# Reshaping a nanobody against a four-helix bundle

The surface this nanobody covers is helical and rich in glutamates, with aromatic, aliphatic and amide side chains among them. It belongs to a four-helix bundle protein from an unclassified Prevotella.

The target: MQERRENVIVKKSEKFADRIIKMCKYLSKKKTGDKDMINQIYRSGTSVGANVAESQYAQSRADFLTKMTIALKEANETHYWLGRLNSCGILTEKEYESINIDSEEIIKLLTSITGTVKNG

The starting nanobody: QVQLVESGGGLVQAEGSLRLSCLVSGDLFSTHSVGWYRQAPGKQREFVARIDLNGNTKYADSVRGRFTISKDNSKKTLYLQMGSLQPEDTAVYYCRLISSDGYWGQGTQVTVSS

Predicted structure:
């Protein structure tokens, strides 16, 4: 059975949301001065999976594309915030690398999915 | 398969400059973060610099201001311009395509003499 890219993105975005939640709880427990940044990445990081999940109930190709495009925008925002957390020393290089590999894979998949739907 | 080939290492005097290159085969170069790491004798491999898919860079504190990372997507080549080299920069330098599969080059030796 062929696994569609859409099935892969559902699984990966769910795992990513869980990792973002755990990361944000970890950072909040450290009581850093970056509460606002943690809240921003919590919202954007979990919104990736939320929009991917909503796309599974899309009533049209256009609705599906809209949800996947929003997910891609949220993934790009999350990628930006992860970089800022690392640049400011809040995430170590190892911590950043681990979760950023996931964020870049999600961006790659969503870019491919939205490109295919838009052009087909 | 992804293969990474470093070049440009060698022996250089303190305060000198070198430019390292890393040719990356395959289609992952433009979609992933790529970076340089180094390992001095008897030490753990350490982060030097990286550049992400959007061109954003990060440097280890020890090299900031002296080294510049860049890439050319059309040539699938990662660069490290190293200036103001010191004996402490002596190491094997590795390029890396940063992904879940963890692709590394074989390394190129940089030796900085006093």
């Amino acid at each position: 059975m062929q696994e569609r890219r859409e099935n892969v993105i559902v699984k990966k975005s769910e795992k990513f949301a869980d990792r973002i939640i755990k990361m944000c709880k970890y950072l909040s427990k450290k009581k850093t001065g970056d509460k606002d940044m943690i809240n921003q990445i919590y919202r954007s990081g979990t919104s990736v999976g939320a929009n991917v999940a909503e796309s599974q109930y899309a009533q049209s190709r256009a609705d599906f594309l809209t949800k996947m495009t929003i997910a891609l925008k949220e993934a790009n925002e999350t990628h930006y915030w992860l970089g800022r957390l690392n640049s400011c020393g809040i995430l170590t290089e190892k911590e950043y690398e681990s979760i950023n590999i996931d964020s870049e894979e999600i961006i790659k998949l969503l870019t491919s999915i939205t490109g295919t739907v838009k052009n087909g | 398969q992804v293969q990474l080939v470093e070049s440009g290492g060698g022996l250089v005097q303190a305060e000198g400059s070198l430019r390292l290159s890393c040719l990356v085969s395959g289609d992952l170069f433009s979609t992933h973060s790529v970076g340089w790491y180094r390992q001095a004798p008897g030490k753990q491999r350490e982060f030097v610099a990286r550049i992400d898919l959007n061109g954003n860079t990060k440097y280890a504190d020890s090299v900031r201001g002296r080294f510049t990372i860049s890439k050319d997507n059309s040539k699938k080549t990662l660069y490290l311009q190293m200036g103001s080299l010191q004996p402490e920069d002596t190491a094997v330098y590795y390029c890396r395509l940063i992904s879940s599969d963890g692709y590394w080059g074989q390394g190129t030796q940089v030796t900085v003499s006093s």

Residues are numbered sequentially along each chain, without an antibody numbering scheme. Every structure and outcome here is computed, and none has been confirmed by experiment. Each candidate is built on and compared with the baseline, the best design so far.

## S33->D

Would S33->D strengthen the binder's grip? No, it is predicted to weaken it greatly. S33, in the binder's CDR1, hydrogen-bonds to target E104 through both backbone and side chain. Aspartate would put a negative charge beside that glutamate, which may be why the candidate has no reliable pose.

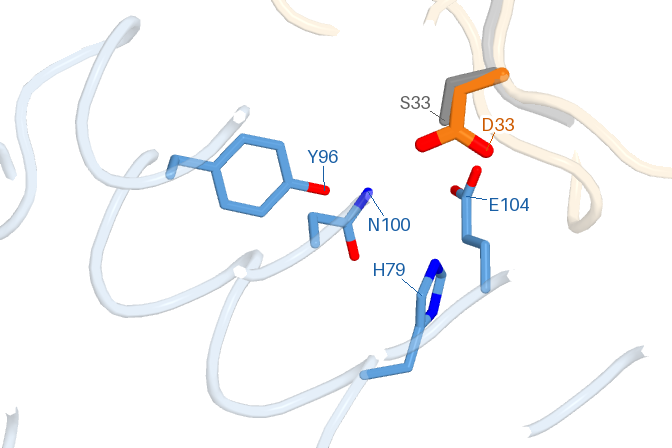
S33->D laid onto the baseline pose near target N100 and E104, with the old side chain gray, the new one orange and target residues blue. In every panel, a dashed line is a polar contact in that particular model; the discussion ignores those that don't recur across predictions.

## S33->G + R50->Y + L53->E + I98->L

True or false: this candidate and the baseline bind about equally? False; predicted binding is far worse, with no dependable pose. The binder gives up the S33 hydroxyl, the salt bridge from CDR2's R50 to target E93, and a nonpolar L53 against target H79 and E104. I98->L, in CDR3, is chemically milder, but the swaps cannot be judged separately.

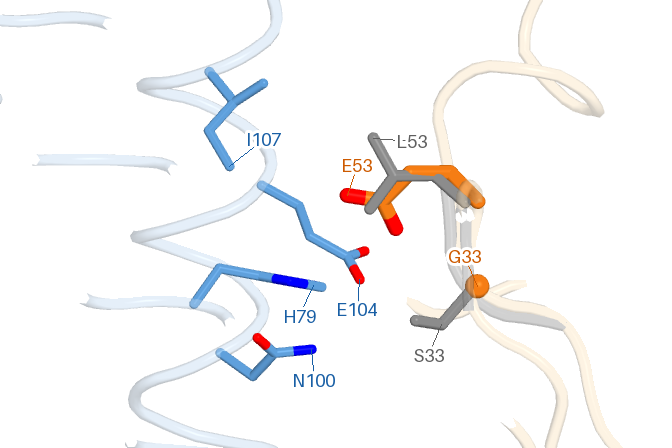
L53->E and S33->G laid onto the baseline pose, near target H79, N100, E104 and I107.

## H32->Y + R50->G + D52->L + K58->H

What do these swaps do to target engagement? It probably becomes much weaker, and the binder's placement is uncertain. In the baseline, binder H32 only grazes the target and D52 rests on target H79. Binder R50 and K58 both hydrogen-bond to target N86 and pair with E93, so losing their charges is a plausible cause.

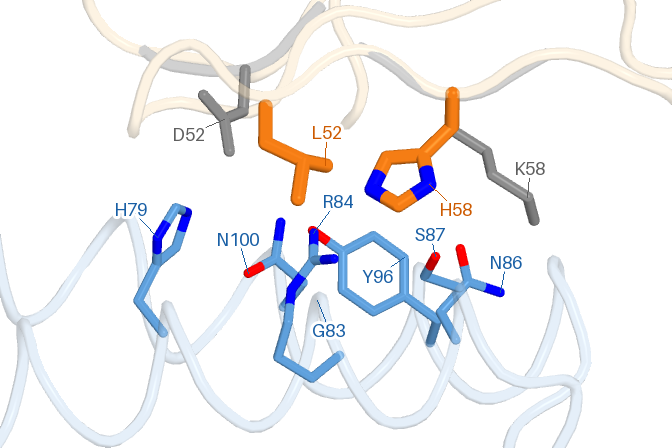
K58->H and D52->L laid onto the baseline pose, near target H79, N86 and Y96.

## S99->A

What's the verdict on S99->A? Indifferent: no real change is predicted, and the baseline stays. This CDR3 position just brushes target I101 as either serine or alanine, so the hydroxyl appears to contribute little.

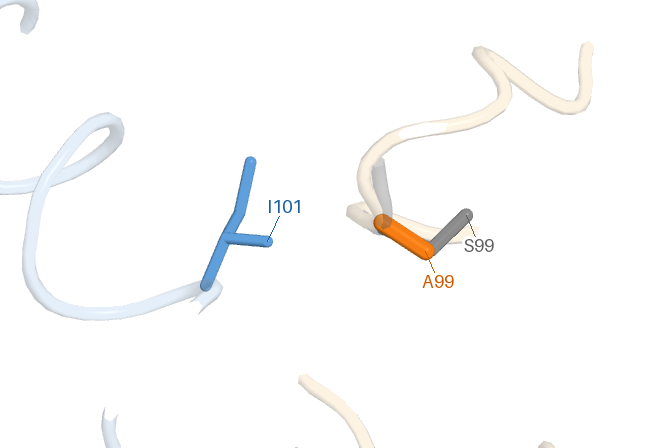
S99->A beside target I101.

## R96->S + I98->V + S99->I + S100->P

Is binding enhanced by this CDR3 rewrite? No, it is predicted to be sharply diminished, with no trustworthy pose. The swaps remove binder R96's salt bridge to target E97, shorten the side chain lying on target I101, and replace binder S100, which hydrogen-bonds to target E105. Proline could also distort the loop.

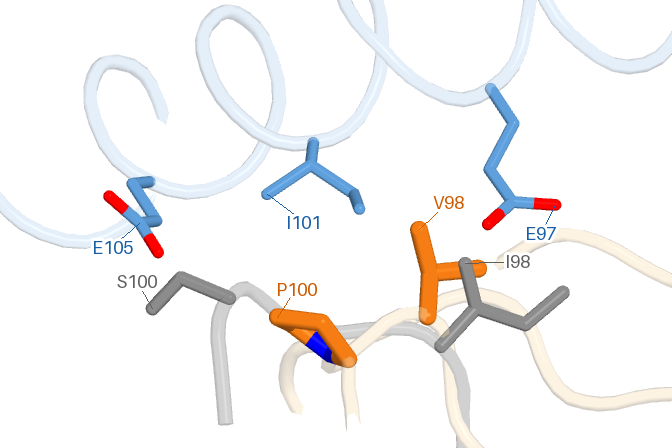
S100->P and I98->V laid onto the baseline pose, near target E97, I101 and E105.

## R50->D + K58->I + R96->V + I98->V

Would these swaps tighten the grip? No, the modelled grip is far weaker, and no convincing complex emerges. Besides trimming binder I98, they remove the positive charges that meet target E93 and E97 and add a negative one, likely a poor match for this acidic patch.

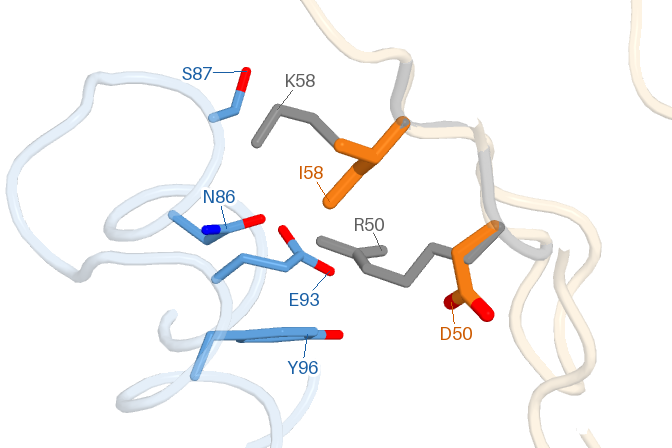
K58->I and R50->D laid onto the baseline pose, near target N86, E93 and Y96.

## L53->H

Is it true that L53->H leaves binding about the same? No, it is expected to be far worse. The binder's leucine lies against target H79 and E104, while the histidine candidate finds no reliable pose. A flat, polar ring may fit this spot less well than an aliphatic side chain.

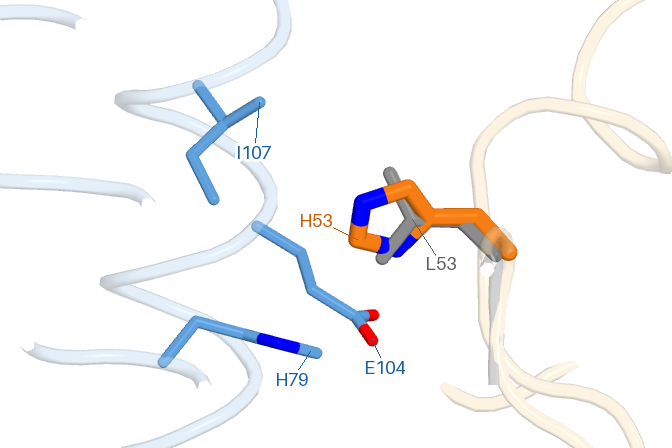
L53->H near target H79, E104 and I107.

## R50->D

What follows from R50->D alone? Probably much weaker engagement, with the pose left in doubt. The binder's arginine pairs with target E93, hydrogen-bonds to N86 and leans on Y96. Aspartate is shorter and should repel E93. This swap is enough to undo the modelled interface, though it cannot separate lost reach from reversed charge.

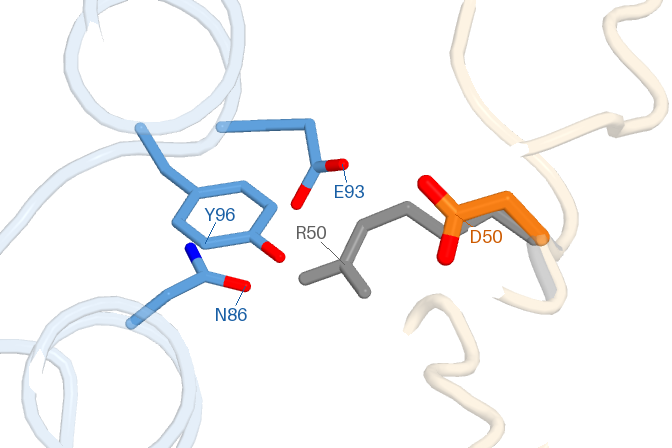
R50->D laid onto the baseline pose, near target N86, E93 and Y96.

## L53->I

How does L53->I fare? Favorably: predicted binding is stronger, and this becomes the baseline. Isoleucine keeps leucine's contacts with target H79 and E104 and also reaches I107. The two side chains are the same size, so the gain likely comes from branching that better fits this surface.

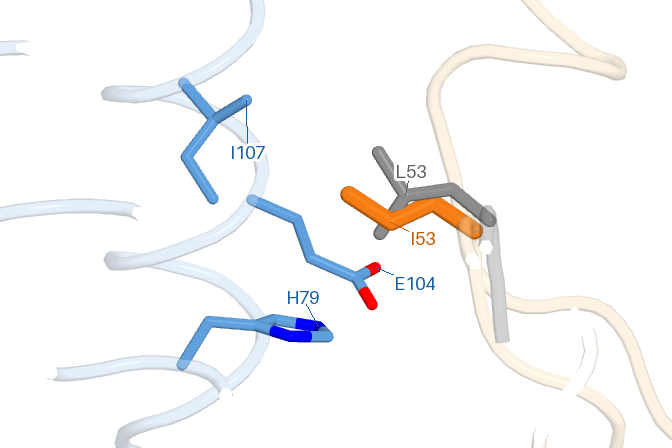
L53->I against target H79, E104 and I107.

## I98->L

Does I98->L enhance binding? Yes, in the prediction, and it joins I53 in the baseline. Both side chains lie against target E97 and I101, but nearby binder S100 now adds a backbone hydrogen bond to target E105. Leucine may let CDR3 settle more closely onto the helix.

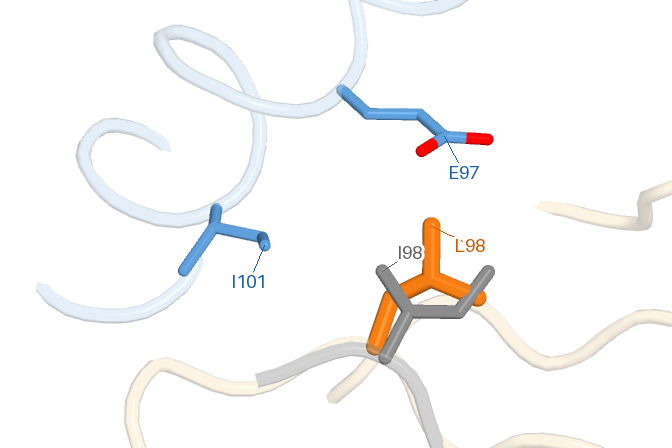
I98->L against target E97 and I101.

## K58->L

Would K58->L strengthen the grip? No, a much weaker grip is predicted. Leucine touches target S87 but loses lysine's hydrogen bond to N86 and salt bridge to E93. Binder S33 gains a hydrogen bond to target N100, apparently too little to compensate. Position 58 seems to need a polar group for target E93.

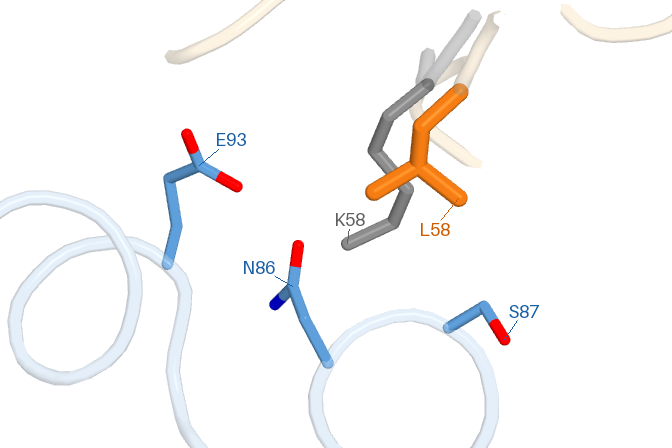
K58->L near target N86, S87 and E93.

## S33->H

True or false: S33->H binds about as well as the baseline? False; computed binding is far worse, and the binder has no settled placement. Histidine can form hydrogen bonds, but it is much bulkier than the serine that meets target E104. Together with the aspartate result, this suggests a tight site suited to a small, neutral residue.

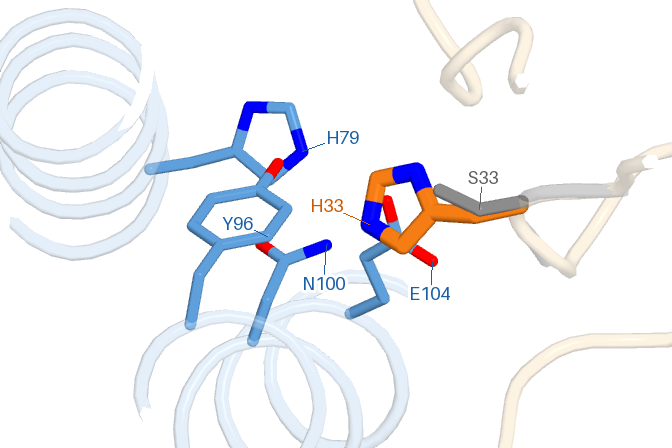
S33->H laid onto the baseline pose, near target H79, Y96, N100 and E104.

## D52->N + N54->K + K58->N + G102->D

What happens to engagement with these swaps? It is probably stronger, and all four enter the baseline. Binder N52 keeps its contact with target H79 and adds a hydrogen bond to Y96, while K54 rests on H79, which N54 only skimmed. Binder N58 gives up target N86 and the salt bridge but still hydrogen-bonds to E93, as leucine could not. Binder D102 makes no lasting contact.

Elsewhere, binder S33 hydrogen-bonds to target N100, and the I53 backbone to target E104. The richer polar network may explain the gain, but no single swap can claim it.

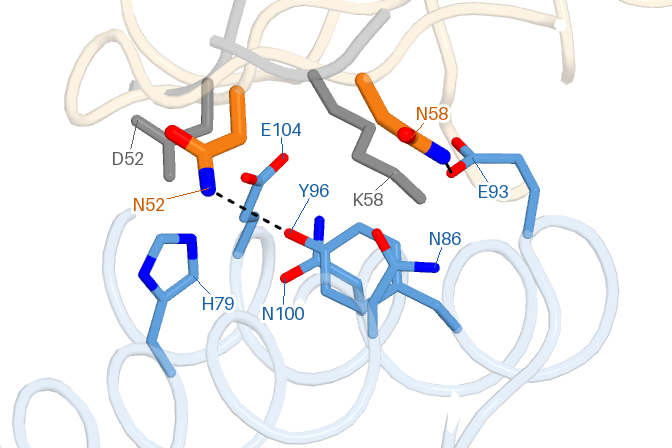
D52->N and K58->N near target H79, N86, E93 and Y96.

## N52->D + I53->L + N58->K + L98->E

What's the verdict on this combination? Unfavorable: predicted binding is much weaker. Binder K58 regains its salt bridge to target E93, and R50 gains one to E97. However, binder D52 loses the bond to target Y96, and L53 loses both target I107 and the backbone bond to E104. Binder E98 also sits close to the like-charged target E97. These costs seem to outweigh the added salt bridges.

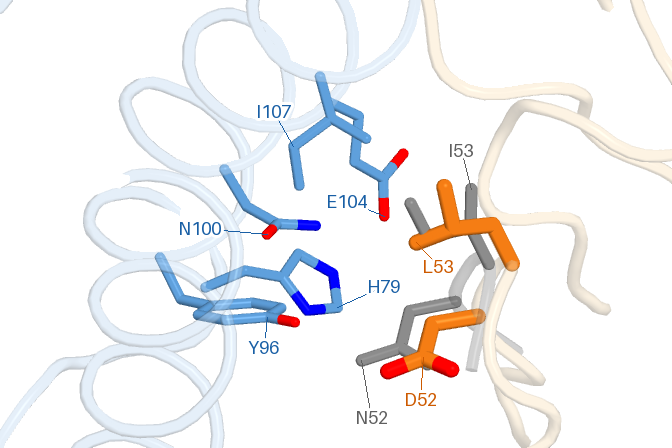
I53->L and N52->D near target H79, Y96, E104 and I107.

## N52->K

Is binding enhanced by N52->K? No, it is expected to fall steeply, with no credible pose. The binder's asparagine fits against target H79 and bonds to Y96. Aspartate is also accommodated here, so lysine may be too long or its charge misplaced, even on an acidic target.

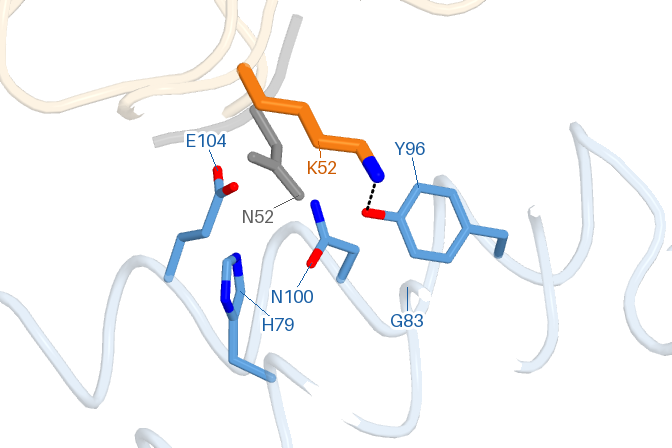
N52->K near target H79, G83, Y96, N100 and E104.

## N52->D + K54->H + N58->K + L98->I

Would this set improve the grip? No, it is predicted to weaken it. Binder H54 adds a hydrogen bond to target N76, H32 gains one to E105, and K58 recovers N86 and the E93 salt bridge. But hydrogen bonds vanish from binder position 52 to target Y96, from S33 to N100, from Y37 to E97 and from the I53 backbone to E104. L98->I also reverses an earlier gain, though its share here is unknown.

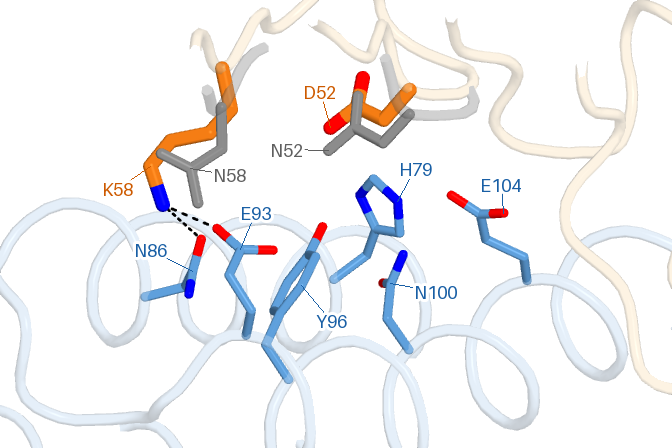
N52->D and N58->K near target H79, N86, E93 and Y96.

## What this target wants

The best design carries D52->N + L53->I + N54->K + K58->N + I98->L + G102->D. Its modelled interface is confident, and it is predicted to bind far better than the starting nanobody.

Its sequence: QVQLVESGGGLVQAEGSLRLSCLVSGDLFSTHSVGWYRQAPGKQREFVARINIKGNTNYADSVRGRFTISKDNSKKTLYLQMGSLQPEDTAVYYCRLLSSDDYWGQGTQVTVSS

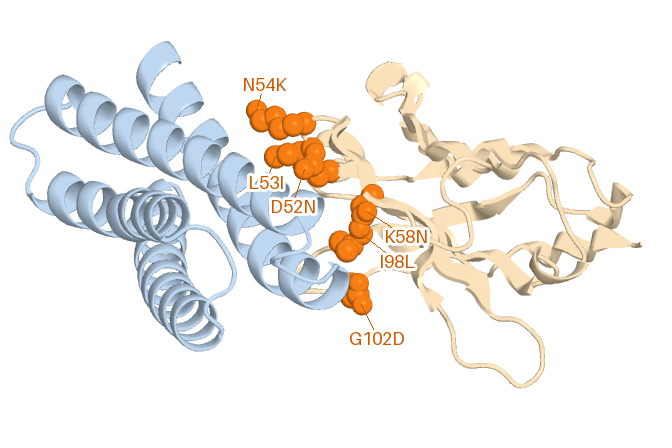
The final complex, with the target pale blue, the binder pale orange and the changed side chains as orange spheres.

The predictions favor a binder that meets the target's glutamates with well-placed polar groups. Keep small, neutral S33 for target E104 and N100, and long, positive R50 for target E93. Binder position 58 favors a hydrogen-bond donor to E93, which need not be charged. Binder Y37 and R96 hold target E97, and S100 holds E105, though none is tested alone.

Shape matters at the nonpolar positions: the predictions prefer isoleucine at binder 53, reaching target I107, and leucine at binder 98, over target I101. Compact N52 and neighboring K54 cover target H79, with support only as part of a combination, while binder position 99 tolerates alanine.

The predictions argue against aspartate at binder 33 or 50, histidine at 33 or 53, lysine at 52 and leucine at 58. Glutamate at binder 98 is suspect too. An added salt bridge appears to be a poor trade when it costs the surrounding hydrogen bonds and packing.